User: An isoleucine on a strand of Ribonuclease P protein component 1, from Nitrosopumilus maritimus, sits where two heavy-chain loops of an antibody Fv meet.

The target sequence is: MITADNITSHEFIGLNTEIVQSTNPQVIGLNGRIENETKSMFTINTENGMKSIAKSTSNWKFSIDSNDVIVEGSRIAKRPFDRIGGKA

The starting Fv is: VH: EVQLVESGGGLVQPGRSLRLSCTASGFTFRYSAMDWVRQAPGKGLEWVAEIATIGSFVHTEYAESVKGRFTISRDDSKSIVYLQMNSLRTEDTALYYCTRSNNLEGIIILGPYLDVWGKGTTVTVSS VL: DIQMTQSPSSVSASVGDRVTITCRASQSIYNKLNWYQQKPGKAPKLLIYKASNLESGVPSRFSGSGSGTDFTLTISSLQPEDFASYFCQQSRDYPKTFGGGTKVEME

Predicted complex (target, then binder):
């Protein structure tokens, strides 16, 4: 079960997200379902097609445990496998 | 020990301005969301504003009754949160509490519970 | 905005009584309901978060239950220090809204 406490150690494929801040202002507000994830990238199914966005350049909003949570992208710039094993 | 100490309250006339300060200690201030909650004499609690930050990213929220008149801000180097109150009205008369929300590095939880409260500072707006 | 309707507005009770306070949300807030205690002249103090979790240091005679729209705070055996006002607060959505409060006073 994903929560604010474990989101940085969780798998993101299937979650909806929105970019709320970015070094590239053109992607702010871009949203959709995460379809694929690598160490550095999310691939997001948006209304304008699939987009691959670097995690660390943006702050990402998720709806988790019925709250909205904003996560600094640099905290999740790891492969899904490596992130799950990194929580103490 | 976690502490929040408010200051800056006083008696002011309608239409004037006042700035409240809240000094925080005993926790990593920059990781927390901070809120203002007010309580009119003999009345219940009303949430006023919230501020949370991740680096240079700033998230603020306001109650509709104060939007456009009040501004919440923070100085992480001094561990202080401020409430700038402009165009004050008699209905803004209240005891103003500084409060802390959950403390997570690199994460803002929108709408969290308020686990630490200061003792409040009184604002009286009257002619 | 999510309206929080808290009842009763006051209750007269004696030490040892079971006291039940209810809080109703105008739409589902899942388990995002918190309870605060406020003694006269003091700041509020968090009692219960996420409907049923006791904050550290809160006596076990306090309990919270409910989900969705209907929530209950129960004091199983009222003690002298429990005469106070109690407020529910939803933390699901902005603006964060409080119930109107319940004053628990000595009969």
């Amino acid at each position: 079960m994903i929560t604010a406490d474990n989101i940085t150690s969780h798998e993101f494929i299937g979650l909806n997200t929105e970019i709320v801040q970015s070094t590239n202002p053109q992607v702010i507000g871009l949203n959709g379902r995460i379809e694929n994830e690598t160490k550095s990238m999310f691939t997001i199914n948006t209304e304008n097609g699939m987009k691959s966005i670097a995690k660390s350049t943006s702050n990402w909003k998720f709806s988790i445990d019925s709250n909205d949570v904003i996560v600094e992208g640099s905290r999740i710039a790891k492969r899904p496998f490596d992130r799950i094993g990194g929580k103490a | 020990e976690v502490q929040l100490v408010e200051s800056g309250g006083g008696l002011v006339q309608p239409g004037r301005s006042l700035r409240l300060s809240c000094t925080a200690s005993g926790f990593t201030f920059r990781y927390s969301a901070m809120d203002w909650v007010r309580q009119a004499p003999g009345k219940g609690l009303e949430w006023v504003a919230e501020i949370a930050t991740i680096g240079s990213f700033v998230h603020t929220e306001y109650a509709e009754s104060v939007k456009g008149r009040f501004t919440i801000s923070r100085d992480d180097s001094k561990s202080i949160v401020y409430l700038q109150m402009n165009s004050l009205r008699t209905e803004d008369t209240a005891l103003y509490y500084c409060t802390r929300s959950n403390n997570l590095e690199g994460i803002i939880i929108l709408g969290p519970y308020l686990d630490v409260w200061g003792k409040g500072t009184t604002v009286t707006v009257s002619s | 905005d999510i309206q929080m309707t808290q009842s009763p507005s006051s209750v007269s009770a004696s030490v040892g009584d079971r006291v039940t306070i209810t809080c109703r949300a105008s739409q589902s807030i899942y388990n995002k309901l918190n309870w605060y205690q406020q003694k006269p002249g003091k700041a509020p103090k968090l009692l219960i978060y996420k409907a049923s979790n006791l904050e550290s240091g809160v006596p076990s005679r306090f309990s919270g239950s409910g989900s969705g729209t209907d929530f209950t705070l129960t004091i199983s055996s009222l003690q002298p220090e429990d005469f106070a006002s109690y407020f529910c607060q939803q933390s699901r959505d902005y603006p964060k809204t409080f119930g109107g409060g319940t004053k628990v006073e000595m009969e």

How do they fit together?

Reply: All structures and binding effects here are computed estimates, untested by experiment. H: and L: mark the binder's heavy and light chains, target residues have no prefix, and numbering runs sequentially along each chain.

That isoleucine is Ile70. CDR-H3 lies along its strand, pairing backbones with Asp68, Ile70 and Glu72, while CDR-H2 rests against Ile70 and its neighbors. The light chain meets Asp65, Ser66 and Asn67. Each design builds on the best so far, the incumbent, and is compared with it.

User: Take H:I54L + H:S56D + H:N102D + L:K96R. In CDR-H2, H:Ile54 rests on Ile70 and Glu72, and H:Ser56 grazes Gln21; the others lack steady contacts. Can this design out-bind the start?

Reply: No, it is predicted to fall short. H:Leu54 keeps the same partners, but hydrogen bonds from H:Leu110 to Asn67 and L:Lys32 to Asp65 disappear. No single swap can be blamed.

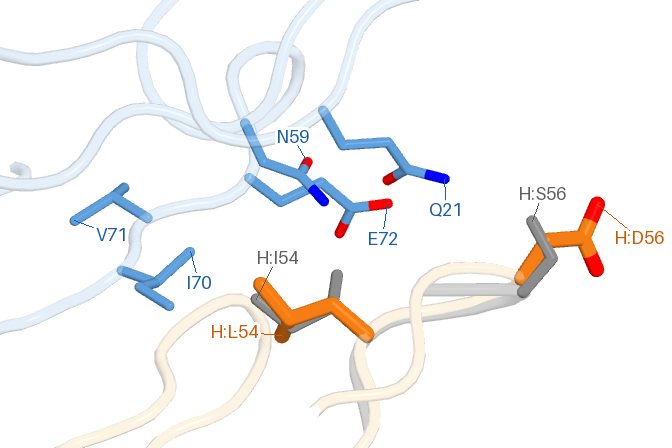
H:I54L and H:S56D near Gln21, Ile70 and Glu72, with old side chains gray, new ones orange and target residues blue. Each close-up shows one of several predicted models, with close polar atoms joined by dashes; the text counts only contacts that most of the models share.

User: In CDR-H3, H:Leu104 touches Ala4, H:Glu105 forms a salt bridge with Arg75, H:Ile107 touches Val71, and H:Ile108 pairs with Ile70. Is H:L104Y + H:E105Y + H:I107E + H:I108Y likely to hurt?

Reply: Yes, badly, by prediction, and no reliable pose emerges. Removing the salt bridge and placing a charge against nonpolar Val71 are both plausible causes.

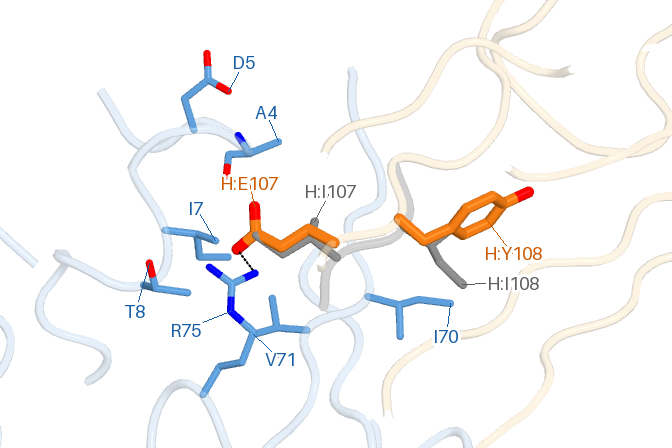
H:I107E and H:I108Y with Ile7, Ile70, Val71 and Arg75.

User: H:Gly106 and H:Ile108 pair with the target strand, and L:Lys50 brushes Asp65. With H:G106Y + H:I108V + L:K50N, is binding tightened or loosened?

Reply: Greatly loosened, by the look of the model, which cannot place the Fv with confidence. A bulky ring replacing glycine may obstruct the backbone pairing with Glu72.

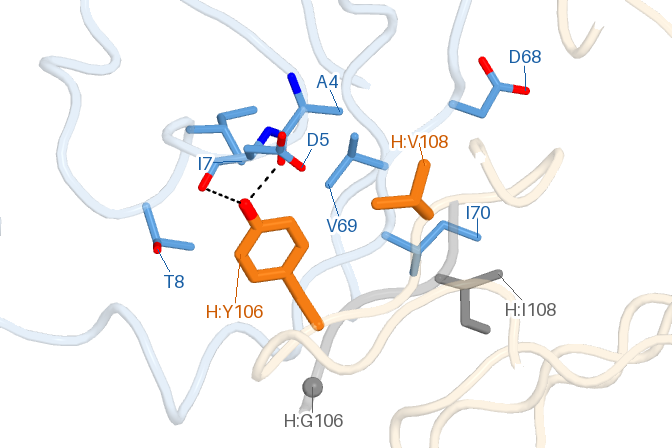
H:G106Y and H:I108V with Ala4, Ile7, Val69 and Ile70.

User: H:Gly111 in CDR-H3 only skims Asn67. Quick check on H:G111L: gain, loss, or wash?

Reply: A predicted loss, with an uncertain binding geometry. A greasy, branched side chain may be a poor fit beside polar Asn67.

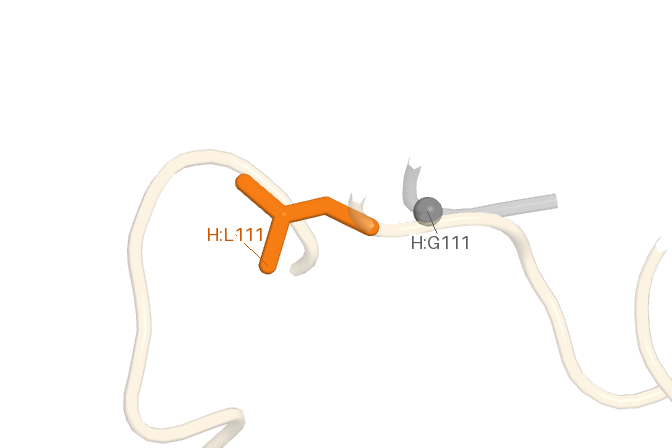
H:G111L, with no target residue near enough to draw.

User: Consider H:N102H + H:L104F + H:P112L + H:D115E, all in CDR-H3. Only H:Leu104 has a steady partner, Ala4. Does this leave affinity intact?

Reply: No, predicted affinity actually rises slightly, making this the incumbent. H:Phe104 covers Ala4 and Asp5, and H:Ile109 gains packing against Asn67 as L:Lys32 loses it. The broader ring may help, but its effect is not isolated.

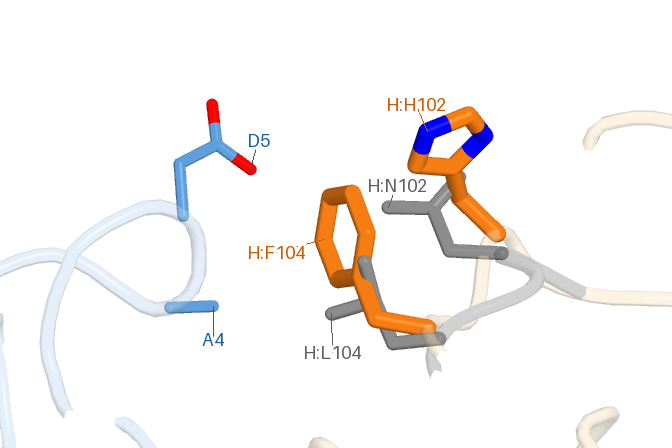
H:L104F and H:N102H with Ala4 and Asp5.

User: H:Gly55 in CDR-H2 has no lasting contact. Can H:G55N out-bind the incumbent?

Reply: No, it falls short in the prediction. H:Asn55 hydrogen-bonds to Asn59 and Glu72, yet H:Arg30 approaches the like-charged Arg75 and the light chain loses packing on Ser66. Those costs may outweigh the new bonds.

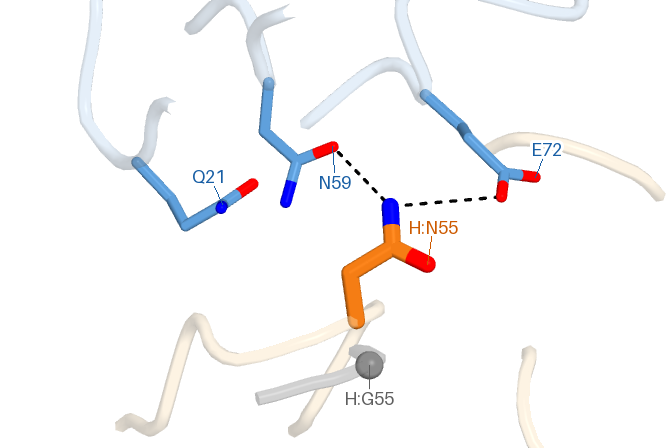
H:G55N with Gln21, Asn59 and Glu72.

User: H:Ser56 grazes Gln21, H:His102 has no steady partner, and L:Arg92 brushes Ser66. Is H:S56D + H:H102E + L:R92K likely to hurt?

Reply: No, the predicted interaction stays about the same, and the incumbent stands. The pose shifts, with H:Ile109 trading Ala4 and Asn67 for Ile2. None of the new residues holds the target, which may explain the tolerance.

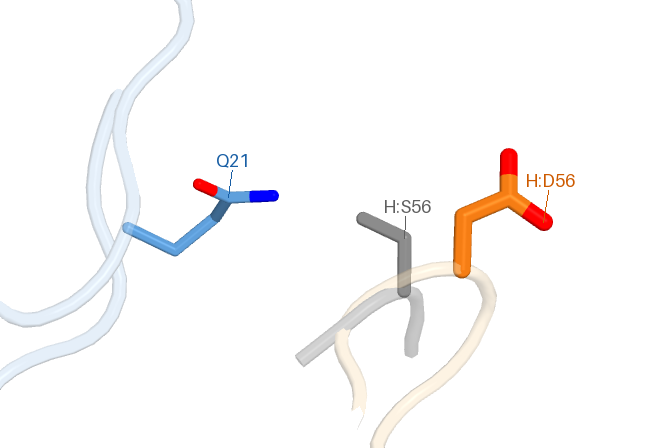
H:S56D with Gln21.

User: H:Ile54 touches Ile70 and Glu72, H:Ser56 skims Gln21, H:Gly106 pairs with Glu72, and H:Ile109 meets Ala4 and Asn67. Does H:I54R + H:S56Y + H:G106T + H:I109F tighten or loosen binding?

Reply: It loosens predicted binding sharply, leaving no trustworthy pose. Every swap adds bulk, so crowding along the strand is a reasonable guess.

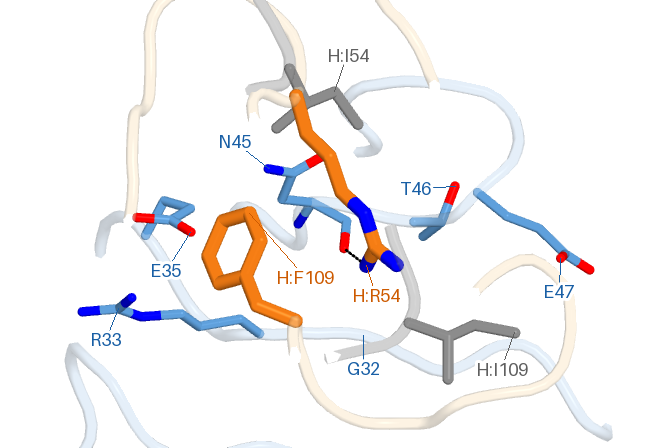
H:I54R and H:I109F with Arg33, Glu35 and Glu47, the earlier binder overlaid on this design's pose.

User: H:Glu105 holds Arg75, while H:Leu110 bonds to Asn67 and Asp68 and leans on Ile70. H:Leu112 has no regular contact. H:E105V + H:L110W + H:L112K: gain, loss, or wash?

Reply: A large computed loss, without a dependable structure. Valine cannot form the salt bridge, and tryptophan may be too big for the space over Asp68 and Ile70.

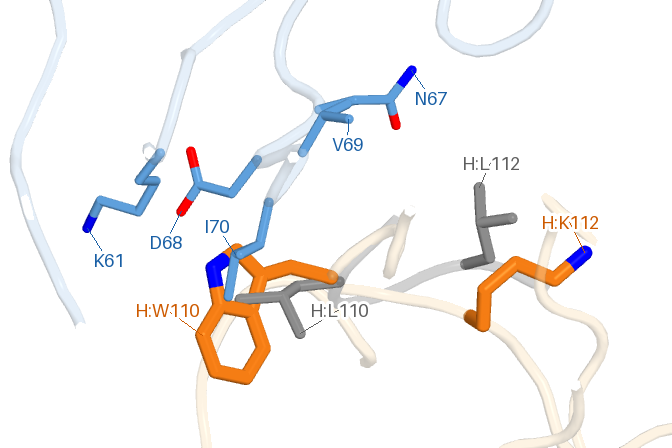
H:L110W and H:L112K with Asn67, Asp68 and Ile70.

User: H:Phe57 covers Val20, Gln21 and Ile70, H:Phe104 covers Ala4 and Asp5, and H:Glu105 pairs with Arg75. Does H:F57N + H:F104K + H:E105W leave affinity intact?

Reply: No, predicted affinity drops steeply, and the placement is unreliable. Giving up two packing rings and a charge pair probably removes too much support at once.

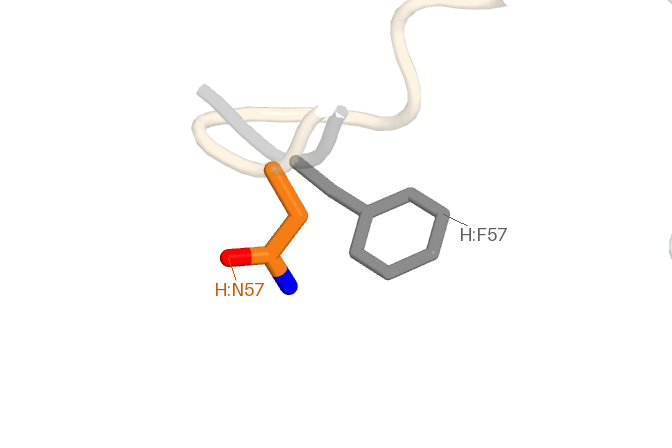
H:F57N, with the earlier binder overlaid on this design's pose and no target residue within drawing range.

User: H:H102N + H:F104L + H:L112P restores three starting residues. Of those replaced, only H:Phe104 contacts the target, at Ala4 and Asp5. Can this beat the incumbent?

Reply: No, it ties in the prediction and is not kept. H:Leu104 reaches both residues too, so the ring seems unnecessary in this setting. Only H:D115E separates this design from the start, and the contacts do not explain the earlier slight gain.

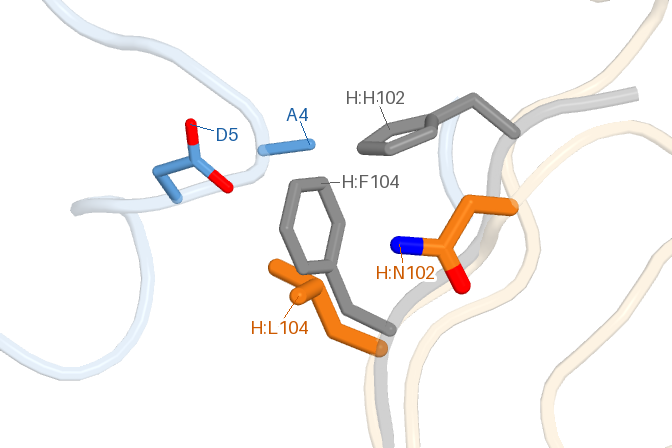
H:F104L and H:H102N with Ala4 and Asp5.

User: H:Ser56 brushes Gln21, H:Phe104 lies on Ala4 and Asp5, and H:Ile108 and H:Leu110 pair with the strand. Is H:S56T + H:F104H + H:I108W + H:L110H likely to hurt?

Reply: Yes, the expected damage is severe, and the model settles on no clear pose. Rings replacing the two aliphatic side chains may disrupt the fit around Ile70.

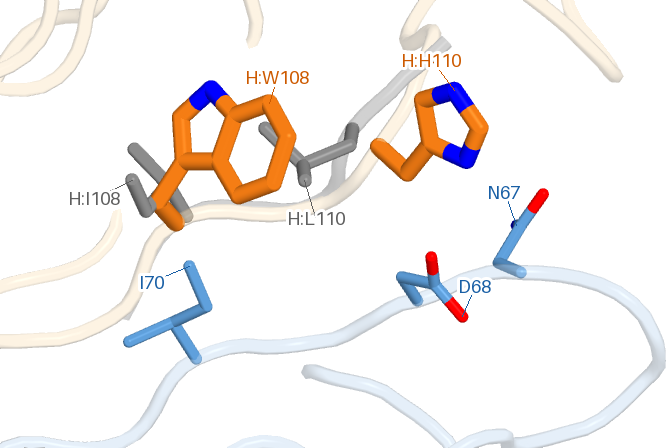
H:L110H and H:I108W with Asn67, Asp68 and Ile70.

User: H:Ile108 shares a backbone hydrogen bond with Ile70. With H:I108M alone, is binding tightened or loosened?

Reply: Loosened, the model suggests. Methionine keeps that bond and adds packing against Ile70, so the contacts offer no explanation. Perhaps the stiffer, beta-branched isoleucine holds the loop in strand shape better.

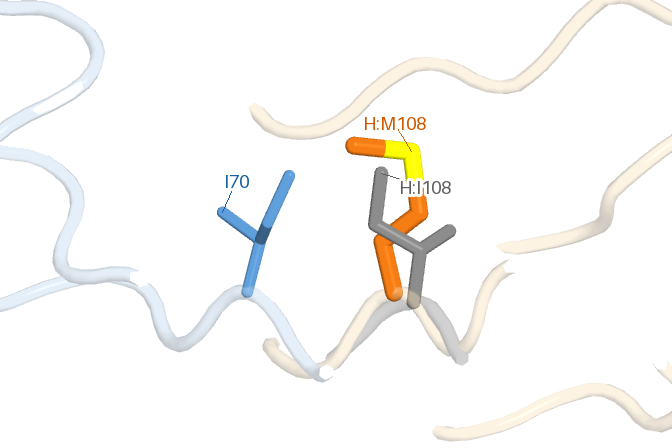
H:I108M with Ile70.

User: H:Ile54 touches Ile70 and Glu72, H:Asn103 has no steady partner, and H:Gly111 skims Asn67. H:I54L + H:N103G + H:G111N: gain, loss, or wash?

Reply: A predicted gain, and the new incumbent. H:Leu54 adds contact with Val71 and a backbone hydrogen bond to Asn59, the H:Asn111 backbone bonds to Asn67, and H:Ile107 regains Val71. Polar asparagine may suit H:111 better than leucine does, though the three swaps share the credit.

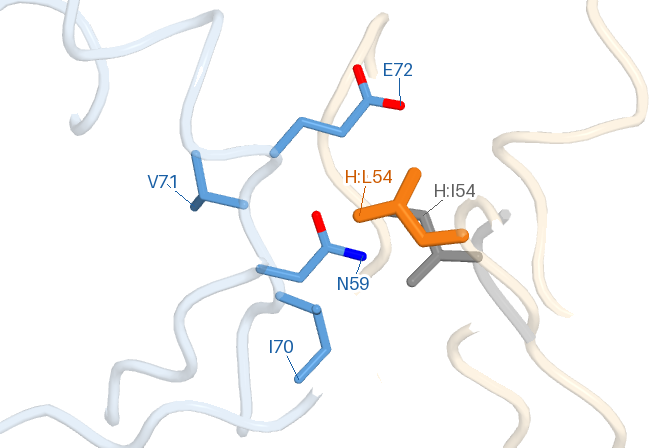
H:I54L with Asn59, Ile70, Val71 and Glu72.

User: L:Lys32 in CDR-L1 forms a salt bridge with Asp65, touches Ser66, and hydrogen-bonds to Asn67 and the Asp65 backbone. Does L:K32T leave affinity intact?

Reply: No, computed affinity actually edges up, and the swap carries forward. L:Thr32 only grazes Ser66, but L:Lys50 in CDR-L2 takes over both hydrogen bonds. The smaller residue may give this neighboring lysine room and relieve repulsion between two positive charges.

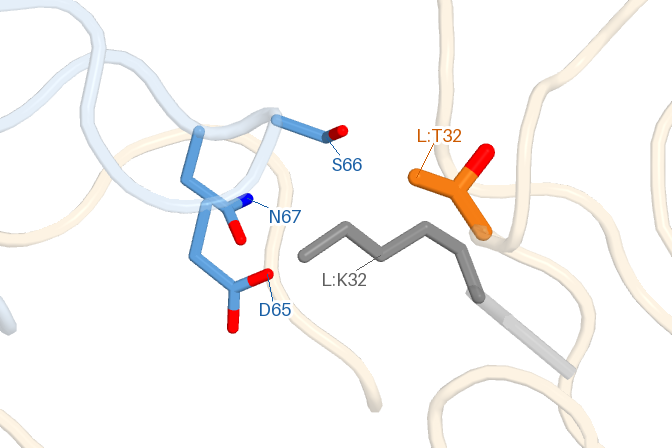
L:K32T with Asp65, Ser66 and Asn67.

User: H:Leu54 meets Asn59 and Ile70 through Glu72, H:Gly103 holds nothing steadily, H:Phe104 covers Ala4 and Asp5, and H:Ile107 touches Val71. Can H:L54I + H:G103N + H:F104Y + H:I107V out-bind the incumbent?

Reply: No, its modeled binding falls short. H:Ile54 keeps the same partners and H:Val107 adds Ile7, but H:Tyr104 leaves Ala4. Elsewhere, H:Glu105 loses packing on Arg75, L:Lys50 loses its bond to the Asp65 backbone, and H:Arg30 nears Arg75. The cost may be spread across these changes.

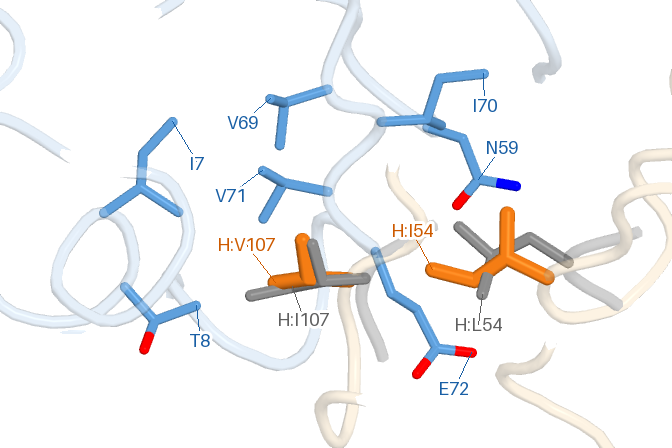
H:L54I and H:I107V with Ile7, Asn59, Ile70 and Val71.

User: With H:Phe104 lying on Ala4 and Asp5, is H:F104Y alone likely to hurt?

Reply: No, predicted binding is about level, so the incumbent stays. Tyrosine keeps both contacts, suggesting that its hydroxyl is tolerated and does not by itself account for the previous loss.

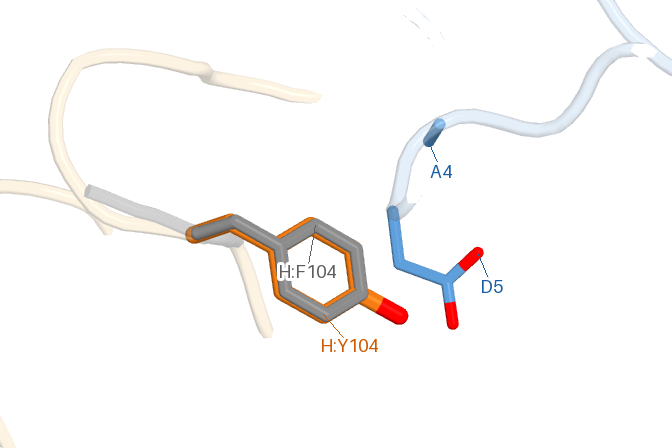
H:F104Y with Ala4 and Asp5.

User: And with H:F104L, at that same contact with Ala4 and Asp5, is binding tightened or loosened?

Reply: Loosened, according to the model. Leucine keeps only Asp5, and H:Leu54 loses Asn59, Ile70 and Val71. Since leucine appears in an earlier tie, the ring's value seems to depend on its surroundings; here it may steady the whole pose.

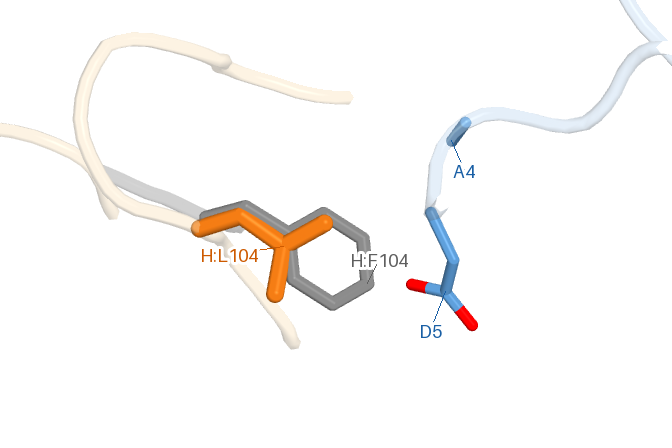
H:F104L with Ala4 and Asp5.

User: H:Phe57 covers Val20, Gln21 and Ile70, H:Ile107 touches Val71, and H:Ile109 meets Ala4, Asn67 and Val69. Does H:F57L + H:I107L + H:I109L leave affinity intact?

Reply: No, predicted affinity drops heavily. H:Leu57 gains a backbone bond to Gln21 but loses Val20, H:Leu107 adds Val69, and H:Leu109 loses Asn67. The H:Leu54 bond to Asn59 also goes. All three positions stay hydrophobic, so shape probably matters, whether the ring, the beta-branching or both.

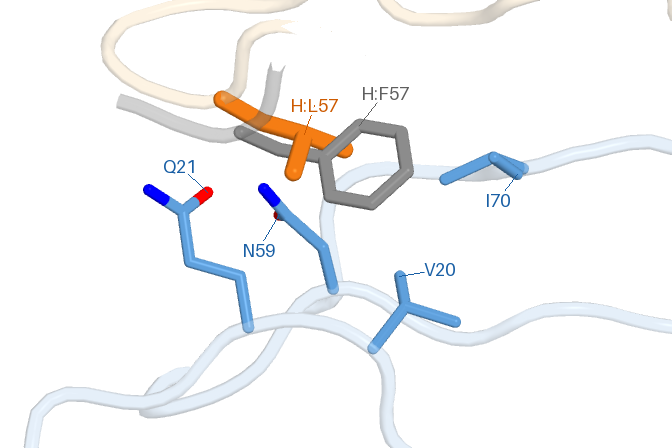
H:F57L with Val20, Gln21, Asn59 and Ile70.

User: Which design is best overall?

Reply: The incumbent, carrying H:I54L + H:N102H + H:N103G + H:L104F + H:G111N + H:P112L + H:D115E + L:K32T. It is predicted to bind far better than the start, with a confidently modeled interface.

Its sequence is: VH: EVQLVESGGGLVQPGRSLRLSCTASGFTFRYSAMDWVRQAPGKGLEWVAEIATLGSFVHTEYAESVKGRFTISRDDSKSIVYLQMNSLRTEDTALYYCTRSHGFEGIIILNLYLEVWGKGTTVTVSS VL: DIQMTQSPSSVSASVGDRVTITCRASQSIYNTLNWYQQKPGKAPKLLIYKASNLESGVPSRFSGSGSGTDFTLTISSLQPEDFASYFCQQSRDYPKTFGGGTKVEME

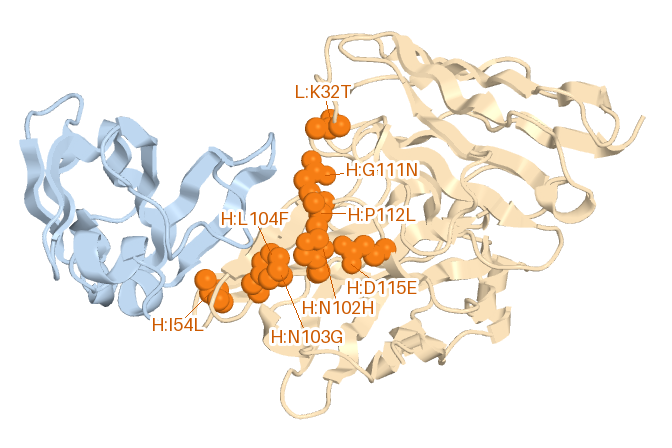
The whole final complex, with the target pale blue, the binder pale orange and side chains that differ from the start as orange spheres.

User: What does this target want from a binder?

Reply: The predictions favor a CDR-H3 that pairs with the target strand through the backbones of H:Gly106, H:Ile108 and H:Leu110, with H:Ile107 and H:Ile109 supplying beta-branched, nonpolar packing. Every design altering that stretch fares worse, although only H:108 is tested alone.

Around that core, they favor an aliphatic residue at H:54 against Ile70, phenylalanine at H:57 over Val20, phenylalanine or tyrosine at H:104 over Ala4 and Asp5, and an acidic H:105 facing Arg75. At the polar end, they favor asparagine at H:111, as part of a group of swaps, and a single lysine, L:Lys50, serving Asp65 and Asn67 beside a small residue at L:32.

They argue against bulky or charged swaps in the paired stretch, leucine at H:111, and combinations that remove the Arg75 salt bridge. Added contacts are no guarantee of better predicted binding, especially when H:Arg30 moves toward Arg75 or contacts elsewhere give way.